# Nanobody design against an Actinomycetes transposase-like protein

The target was a transposase-like protein from Actinomycetes, possibly a single domain of it.

Target sequence: MPVPVTAPPPPGCLWIEQAAERLGIKPGTLHKWRQKRRGPASFKHAGRVTYREIALERYLAECEAADSHSNPALNPLLRAPEPHIRRSRAA

Starting nanobody, numbered sequentially rather than by an antibody scheme: QVQLQESGGGLVQPGGSLRLSCAASGDISSILASGWYRQSPGKQRELVATIYRSGSTYHVYSVKGRFTISRENAKNAWYLQMNSLKPEDTGVYYCHAIPSLSSISWGQGTQVTVSS

Folding the sequences together gives this model.
Amino acid sequence: MPVPVTAPPPPGCLWIEQAAERLGIKPGTLHKWRQKRRGPASFKHAGRVTYREIALERYLAECEAADSHSNPALNPLLRAPEPHIRRSRAA
Amino acid sequence: QVQLQESGGGLVQPGGSLRLSCAASGDISSILASGWYRQSPGKQRELVATIYRSGSTYHVYSVKGRFTISRENAKNAWYLQMNSLKPEDTGVYYCHAIPSLSSISWGQGTQVTVSS
Repeated sequence: MPVPVTAPPPPGCLWIEQAAERLGIKPGTLHKWRQKRRGPASFKHAGRVTYREIALERYLAECEAADSHSNPALNPLLRAPEPHIRRSRAA
Repeated sequence: QVQLQESGGGLVQPGGSLRLSCAASGDISSILASGWYRQSPGKQRELVATIYRSGSTYHVYSVKGRFTISRENAKNAWYLQMNSLKPEDTGVYYCHAIPSLSSISWGQGTQVTVSS
């Protein structure tokens, strides 16, 4: 039986709608990220997409770290900048 | 490996305050974020607050305005200032750390009891 729309998520988890709210994005955006294998780790529980709260925490921590270390291309919420040409030639 | 030790729990009356502390040791250079979860009797463990390496914070709605997470980089410690405590805040509070390349590290928990 599918889980009713109003049912609470499993312990320590959020349904995709709650996860999207936690991330400050729309659920449709989070669905697209999942389809592209981007964003926080997710799984299905009884036919509904679910996120562990700690996975959301890790995802956000990694995004902040990547942005803090000057590589916005690793942050899925930001448009990736073009690579520096100097490093391209040296590689 | 990060080792975490909580302190500061105890018994307090409704409306009271407590300050929890978490001290980190070991490979602390990999920590990207840290914070607190709690587990109330008969309920699921839930996030309370997180502080990220940048200093940005997140507080769950039920504690926003009453609890404040902070960090003291010189001591590799973070704190949860809990004001206006309510009986529903009763539970075991666990600090946690999110390293860049390994499993989440958890403390052993400290009991907070809010009772008249």

All structures and outcomes below came from computational prediction, and none was measured in a laboratory.

## The CDR2 and CDR3 loops

The first round introduced Ser54Tyr + Ser103Glu into the nanobody and gave a predicted gain, creating a new parent sequence. In CDR2, Ser54 had only hydrogen-bonded to the target's Glu64. Tyr54 packed against target residues Glu64, Ala65, Ser70, Asn71 and Pro72 and hydrogen-bonded to Asn71, while the backbone of binder residues 53 to 56 bonded to Glu64. Some contacts of the binder's Leu32 and Gln44 disappeared. Since Glu103 in CDR3 made no lasting contact, the broad aromatic ring was the likelier cause, although it was not tested alone.

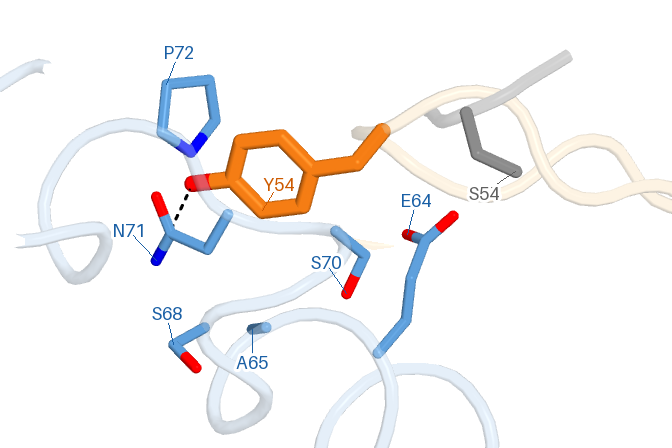
Ser54Tyr near the target's Glu64, Ala65, Asn71 and Pro72, with the old side chain gray, the new one orange and target residues blue. The close-ups each come from a single predicted structure, whose polar contacts are dashed; the text follows the consensus of the predictions, so the two can differ.

Arg53Val + Tyr58Ile + Ile98Val ranked far worse, and no reliable complex emerged. In the parent, the Arg53 backbone had bonded to the target's Glu64, Tyr58 had rested on its Arg22, and Ile98 in CDR3 had lain against its Glu57 and Arg58. All three side chains shrank, so no single swap could be blamed.

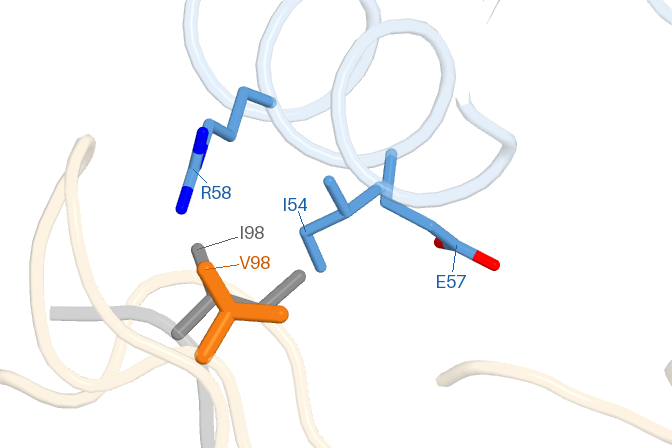
Ile98Val beside the target's Ile54, Glu57 and Arg58.

With Ser100Leu + Ile104Val, both in CDR3, the design came out ahead and became the parent sequence. Ser100 had only grazed the target's Arg58, whereas Leu100 formed a backbone hydrogen bond to it. Val104 preserved the packing on target Ile54, which the binder's Ile98 now also reached, and the binder's Tyr52 picked up target Glu57. The loop may have settled more snugly.

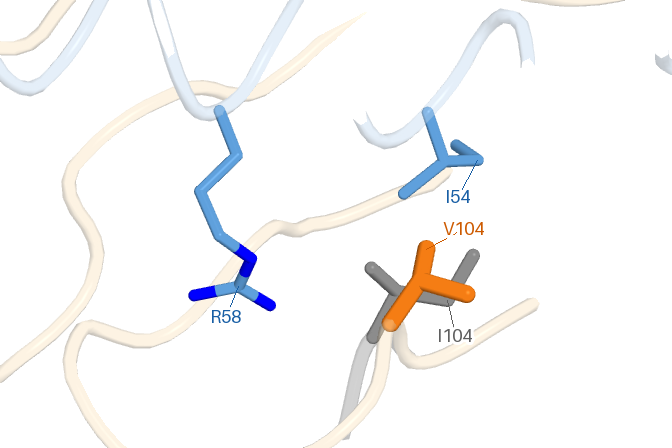
Ile104Val with target residues Ile54 and Arg58.

Ser56Ala + Tyr58Asn, in CDR2, produced a predicted loss. Lacking a hydroxyl, Ala56 held the target's Glu64 through its backbone alone. Asn58 hardly reached target Arg22, against which the tyrosine had packed. Aromatic rings make good partners for arginine's flat, charged end, but either change might have mattered.

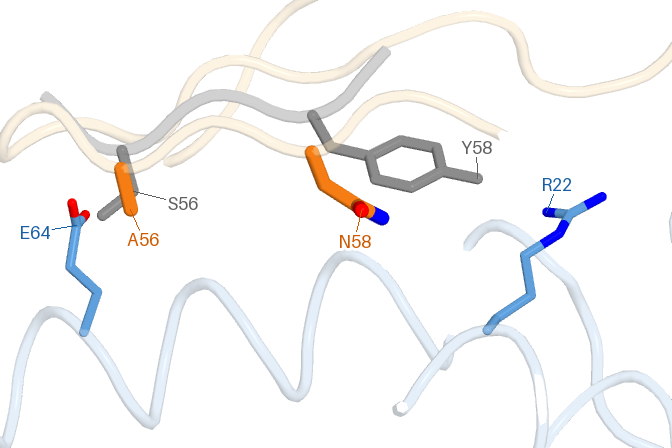
Ser56Ala + Tyr58Asn with the target's Glu64 and Arg22.

## Around the target's Glu57, Arg58 and Glu64

Tyr52Phe + Ile98Tyr was predicted to impair binding severely. Tyr52, in CDR2, had covered the target's Glu57, Leu60 and Ala61, and Ile98 its Ile54, Glu57 and Arg58. The variant could not be placed with confidence, leaving the missing hydroxyl at 52 and the bulky ring at 98 both under suspicion.

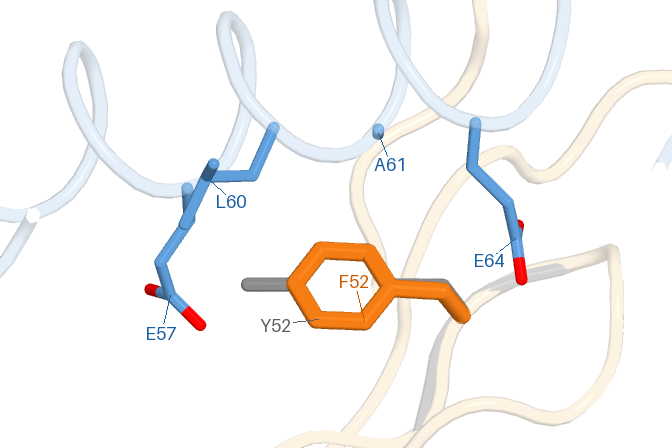
Tyr52Phe laid onto the parent's pose, near target Glu57, Leu60, Ala61 and Glu64.

The ranking hardly moved with Pro99Leu + Ser102Asp, so the parent sequence stayed. Leu99 kept proline's backbone hydrogen bond to the target's Arg58, while Asp102 replaced serine's backbone bond with a salt bridge to that arginine. Another backbone bond to it shifted from the binder's Leu100 to Glu103. The charge pairing apparently just traded one polar contact for another.

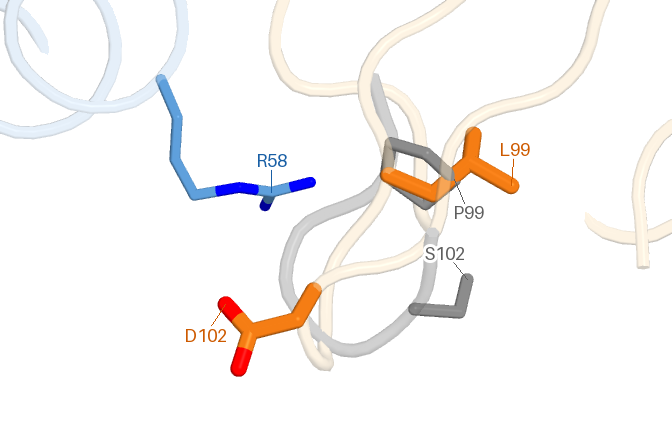
Pro99Leu + Ser102Asp around the target's Arg58.

A large predicted loss followed Leu32Met + Ile98Phe, with no dependable binding arrangement. Leu32, in CDR1, had touched the target's Ala61. Phenylalanine is as nonpolar as isoleucine but larger and flatter, and may have fitted poorly against target Ile54, Glu57 and Arg58, though the methionine could also have contributed.

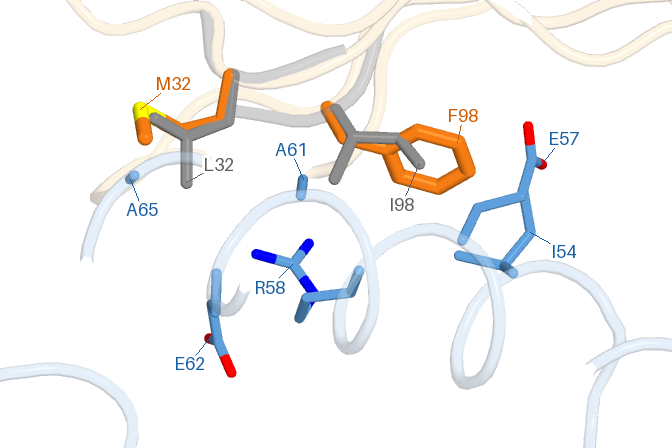
Leu32Met + Ile98Phe on the parent's pose, with target residues including Ile54, Glu57, Arg58 and Ala61.

Tyr54His + Ile98Phe came out far behind, again without a credible complex. Histidine offered a smaller, more polar ring to the target patch between Glu64 and Pro72 that tyrosine had covered. The recurrence of Phe98 strengthened the case against it without clearing His54.

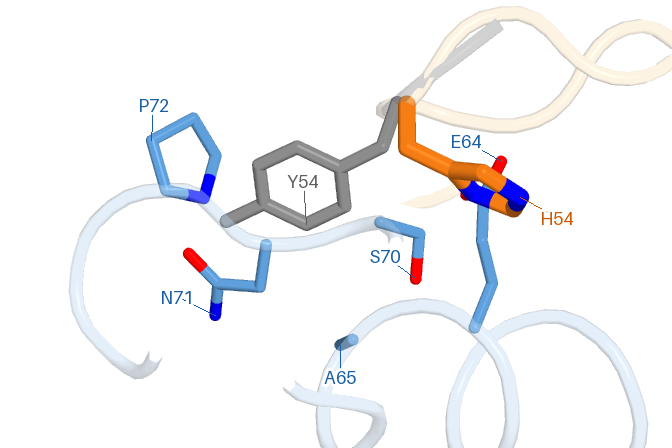
Tyr54His on the parent's pose, beside target Glu64, Ala65, Ser70, Asn71 and Pro72.

Ser56Ala + Ser102Tyr left the prediction essentially unchanged and was not kept. Ala56 again lost the side-chain bond to the target's Glu64, and Tyr102 retained the backbone bond to its Arg58. Unless the two swaps offset each other, the hydroxyl at 56 was dispensable, which pointed to Tyr58Asn as the cause of the fourth round's loss.

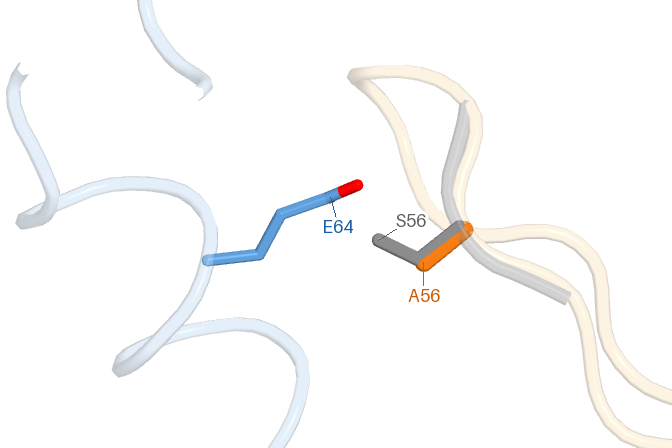
Ser56Ala next to the target's Glu64.

Arg53Lys + Ser56Lys + Ile98Asn ranked much worse and yielded no trustworthy structure. Binder positions 53 and 56 had both bonded to the target's Glu64, and placing lysines near that acid did not rescue the design. Asparagine at 98 put a polar amide where a hydrocarbon had packed, a plausible but unisolated cause.

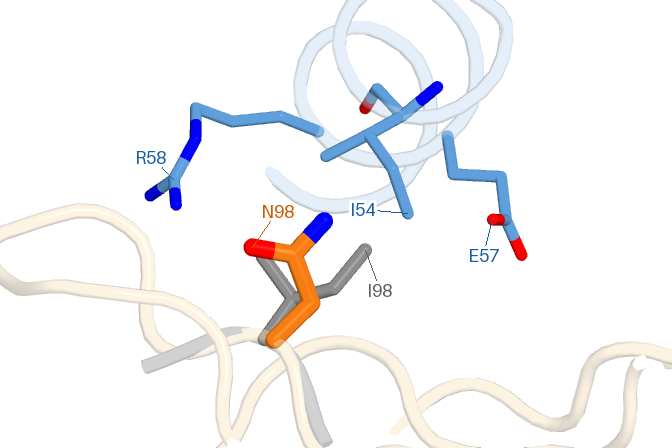
Ile98Asn on the parent's pose, facing target Ile54, Glu57 and Arg58.

## The target surface from Arg22 to Pro72

The next round, Thr57Leu + Tyr58Phe + Leu101Gly, was predicted to improve binding and supplied the new parent sequence. Phe58 packed on the target's Arg22 as tyrosine had, suggesting that the ring sufficed. Binder position 57 made no persistent contact before or after, and 101 still only brushed target Arg58. The binder's Tyr52 lost target Glu57, and its Leu100 lost the bond to target Arg58. These contacts did not explain the gain.

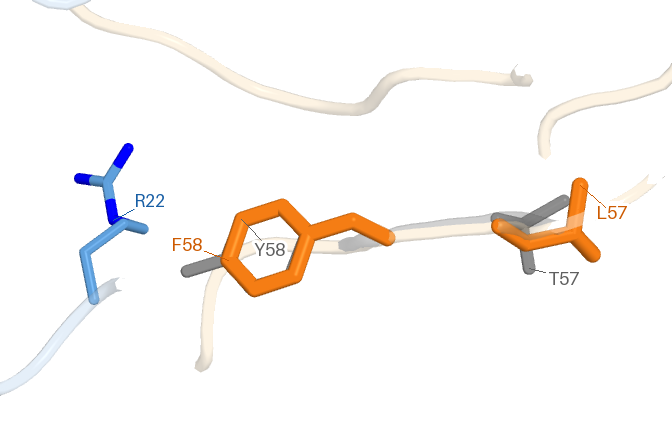
Thr57Leu + Tyr58Phe near the target's Arg22, with the old binder laid onto the new pose.

Tyr54Val + Ile98Leu fell far behind in the prediction. Leu98 still packed on the target's Glu57 and Arg58 and also reached its Ile54. Val54, however, touched only target Glu64 and Asn71, and the backbone bonds from binder residues 53 to 56 to Glu64 vanished. The visible damage thus lay in CDR2, though leucine was not thereby shown to be harmless.

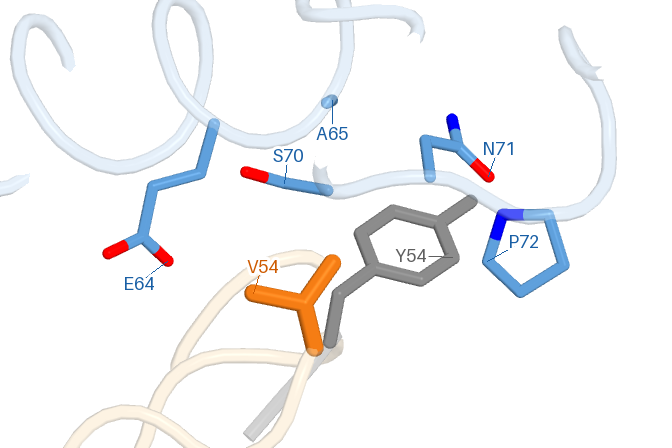
Tyr54Val opposite target Glu64, Ala65, Ser70, Asn71 and Pro72.

Tyr52Phe + Tyr54Ile brought a steep predicted loss. Phe52 maintained the packing on the target's Leu60 and Ala61, but the isoleucine reached only its Glu64, to which binder residues 54 to 56 lost their backbone bonds. New contacts from the binder's Leu32 did not compensate. Hydrophobicity at 54 seemed insufficient without tyrosine's reach.

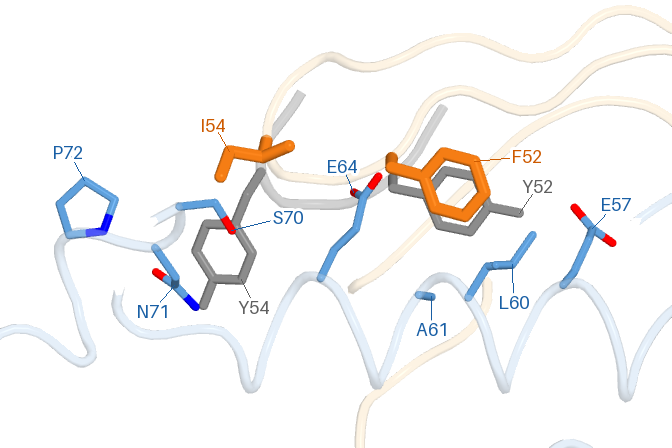
Tyr52Phe + Tyr54Ile with target residues including Leu60, Ala61, Glu64 and Asn71.

Tyr52Met + Glu103Ile ranked worse. Met52 kept the target's Leu60 and Ala61 and added its Glu64, while Ile103, like the glutamate, scarcely met its Arg58. The binder's Tyr37 and Thr50 also gained contacts, so the interface offered no evident explanation. A flexible chain may have supported CDR2 less well than a ring.

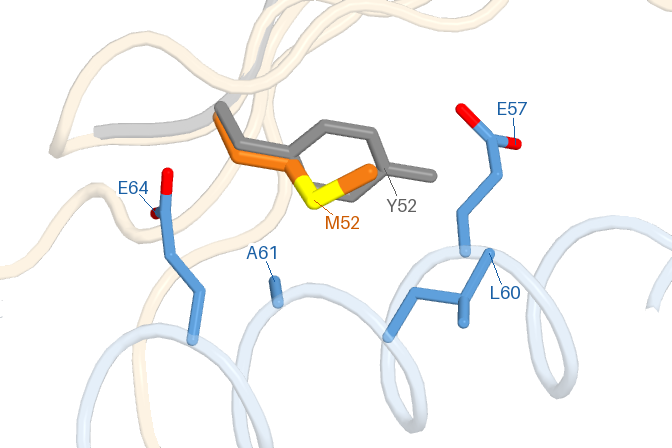
Tyr52Met near target Glu57, Leu60, Ala61 and Glu64.

For Gly55Asn + Ile98Lys the predicted loss was large, and no convincing complex formed. Gly55 had bonded to the target's Glu64 through its backbone, possibly in a conformation that favored glycine. Lys98 would have put a positive charge near target Arg58 as well as Glu57. Either swap could have been responsible.

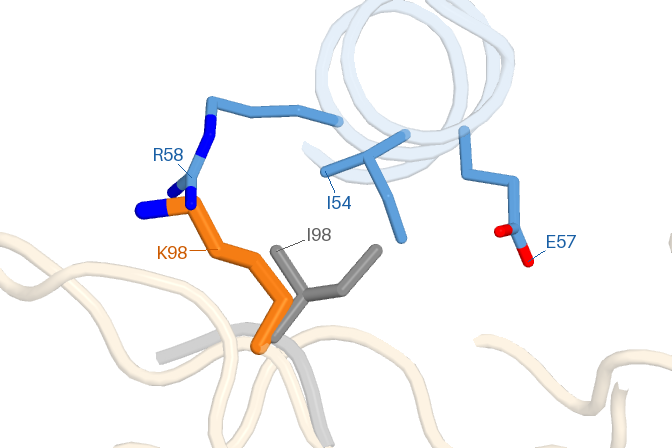
Ile98Lys on the parent's pose, beside target Ile54, Glu57 and Arg58.

Tyr54Thr + Phe58Asp ranked far below the parent sequence. Thr54 hydrogen-bonded to and packed on the target's Glu64, but the rest of tyrosine's patch was abandoned, along with the CDR2 backbone bonds to Glu64. Despite its opposite charge, Asp58 made no stable contact with target Arg22. Both rings were gone, so their contributions could not be separated.

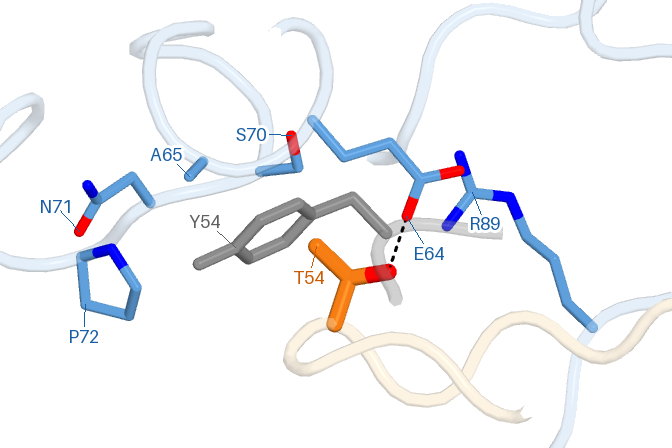
Tyr54Thr with target residues including Glu64, Ala65, Asn71 and Pro72.

## The interface as a whole

The best design came from the eleventh round and carried Ser54Tyr + Thr57Leu + Tyr58Phe + Ser100Leu + Leu101Gly + Ser103Glu + Ile104Val. It ranked far better than the start, with moderate confidence in its predicted interface.

Final sequence: QVQLQESGGGLVQPGGSLRLSCAASGDISSILASGWYRQSPGKQRELVATIYRYGSLFHVYSVKGRFTISRENAKNAWYLQMNSLKPEDTGVYYCHAIPLGSEVSWGQGTQVTVSS

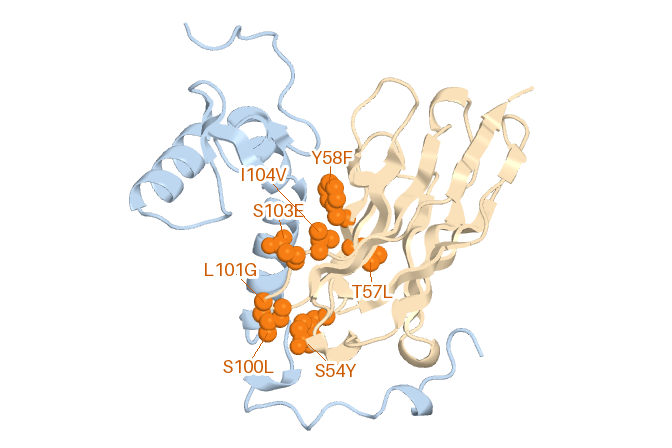
The final complex, with the target pale blue, the binder pale orange and side chains differing from the start as orange spheres.

The predictions favored aromatic side chains in CDR2: tyrosine at 54 spanning the target's Glu64 to Pro72 patch, tyrosine at 52 over its Leu60 and Ala61, and phenylalanine or tyrosine at 58 against its Arg22. Target Glu64 was held largely by the backbone of binder residues 53 to 56. In CDR3, they favored isoleucine at 98 against target Glu57 and Arg58, and a compact hydrophobic residue at 104 on target Ile54. Binder positions 99 and 102 mostly bonded to Arg58 through the backbone and appeared tolerant. The binder's Tyr37, Thr50 and His96 hydrogen-bonded to target Glu57 and, like Trp106 on target Ile54, were never varied.

The predictions argued against smaller residues at binder position 54, removing the ring at 58, and trusting complementary charge alone. Above all, they favored leaving Ile98 in place, since every variant that replaced it ranked far worse, although always in company with other swaps.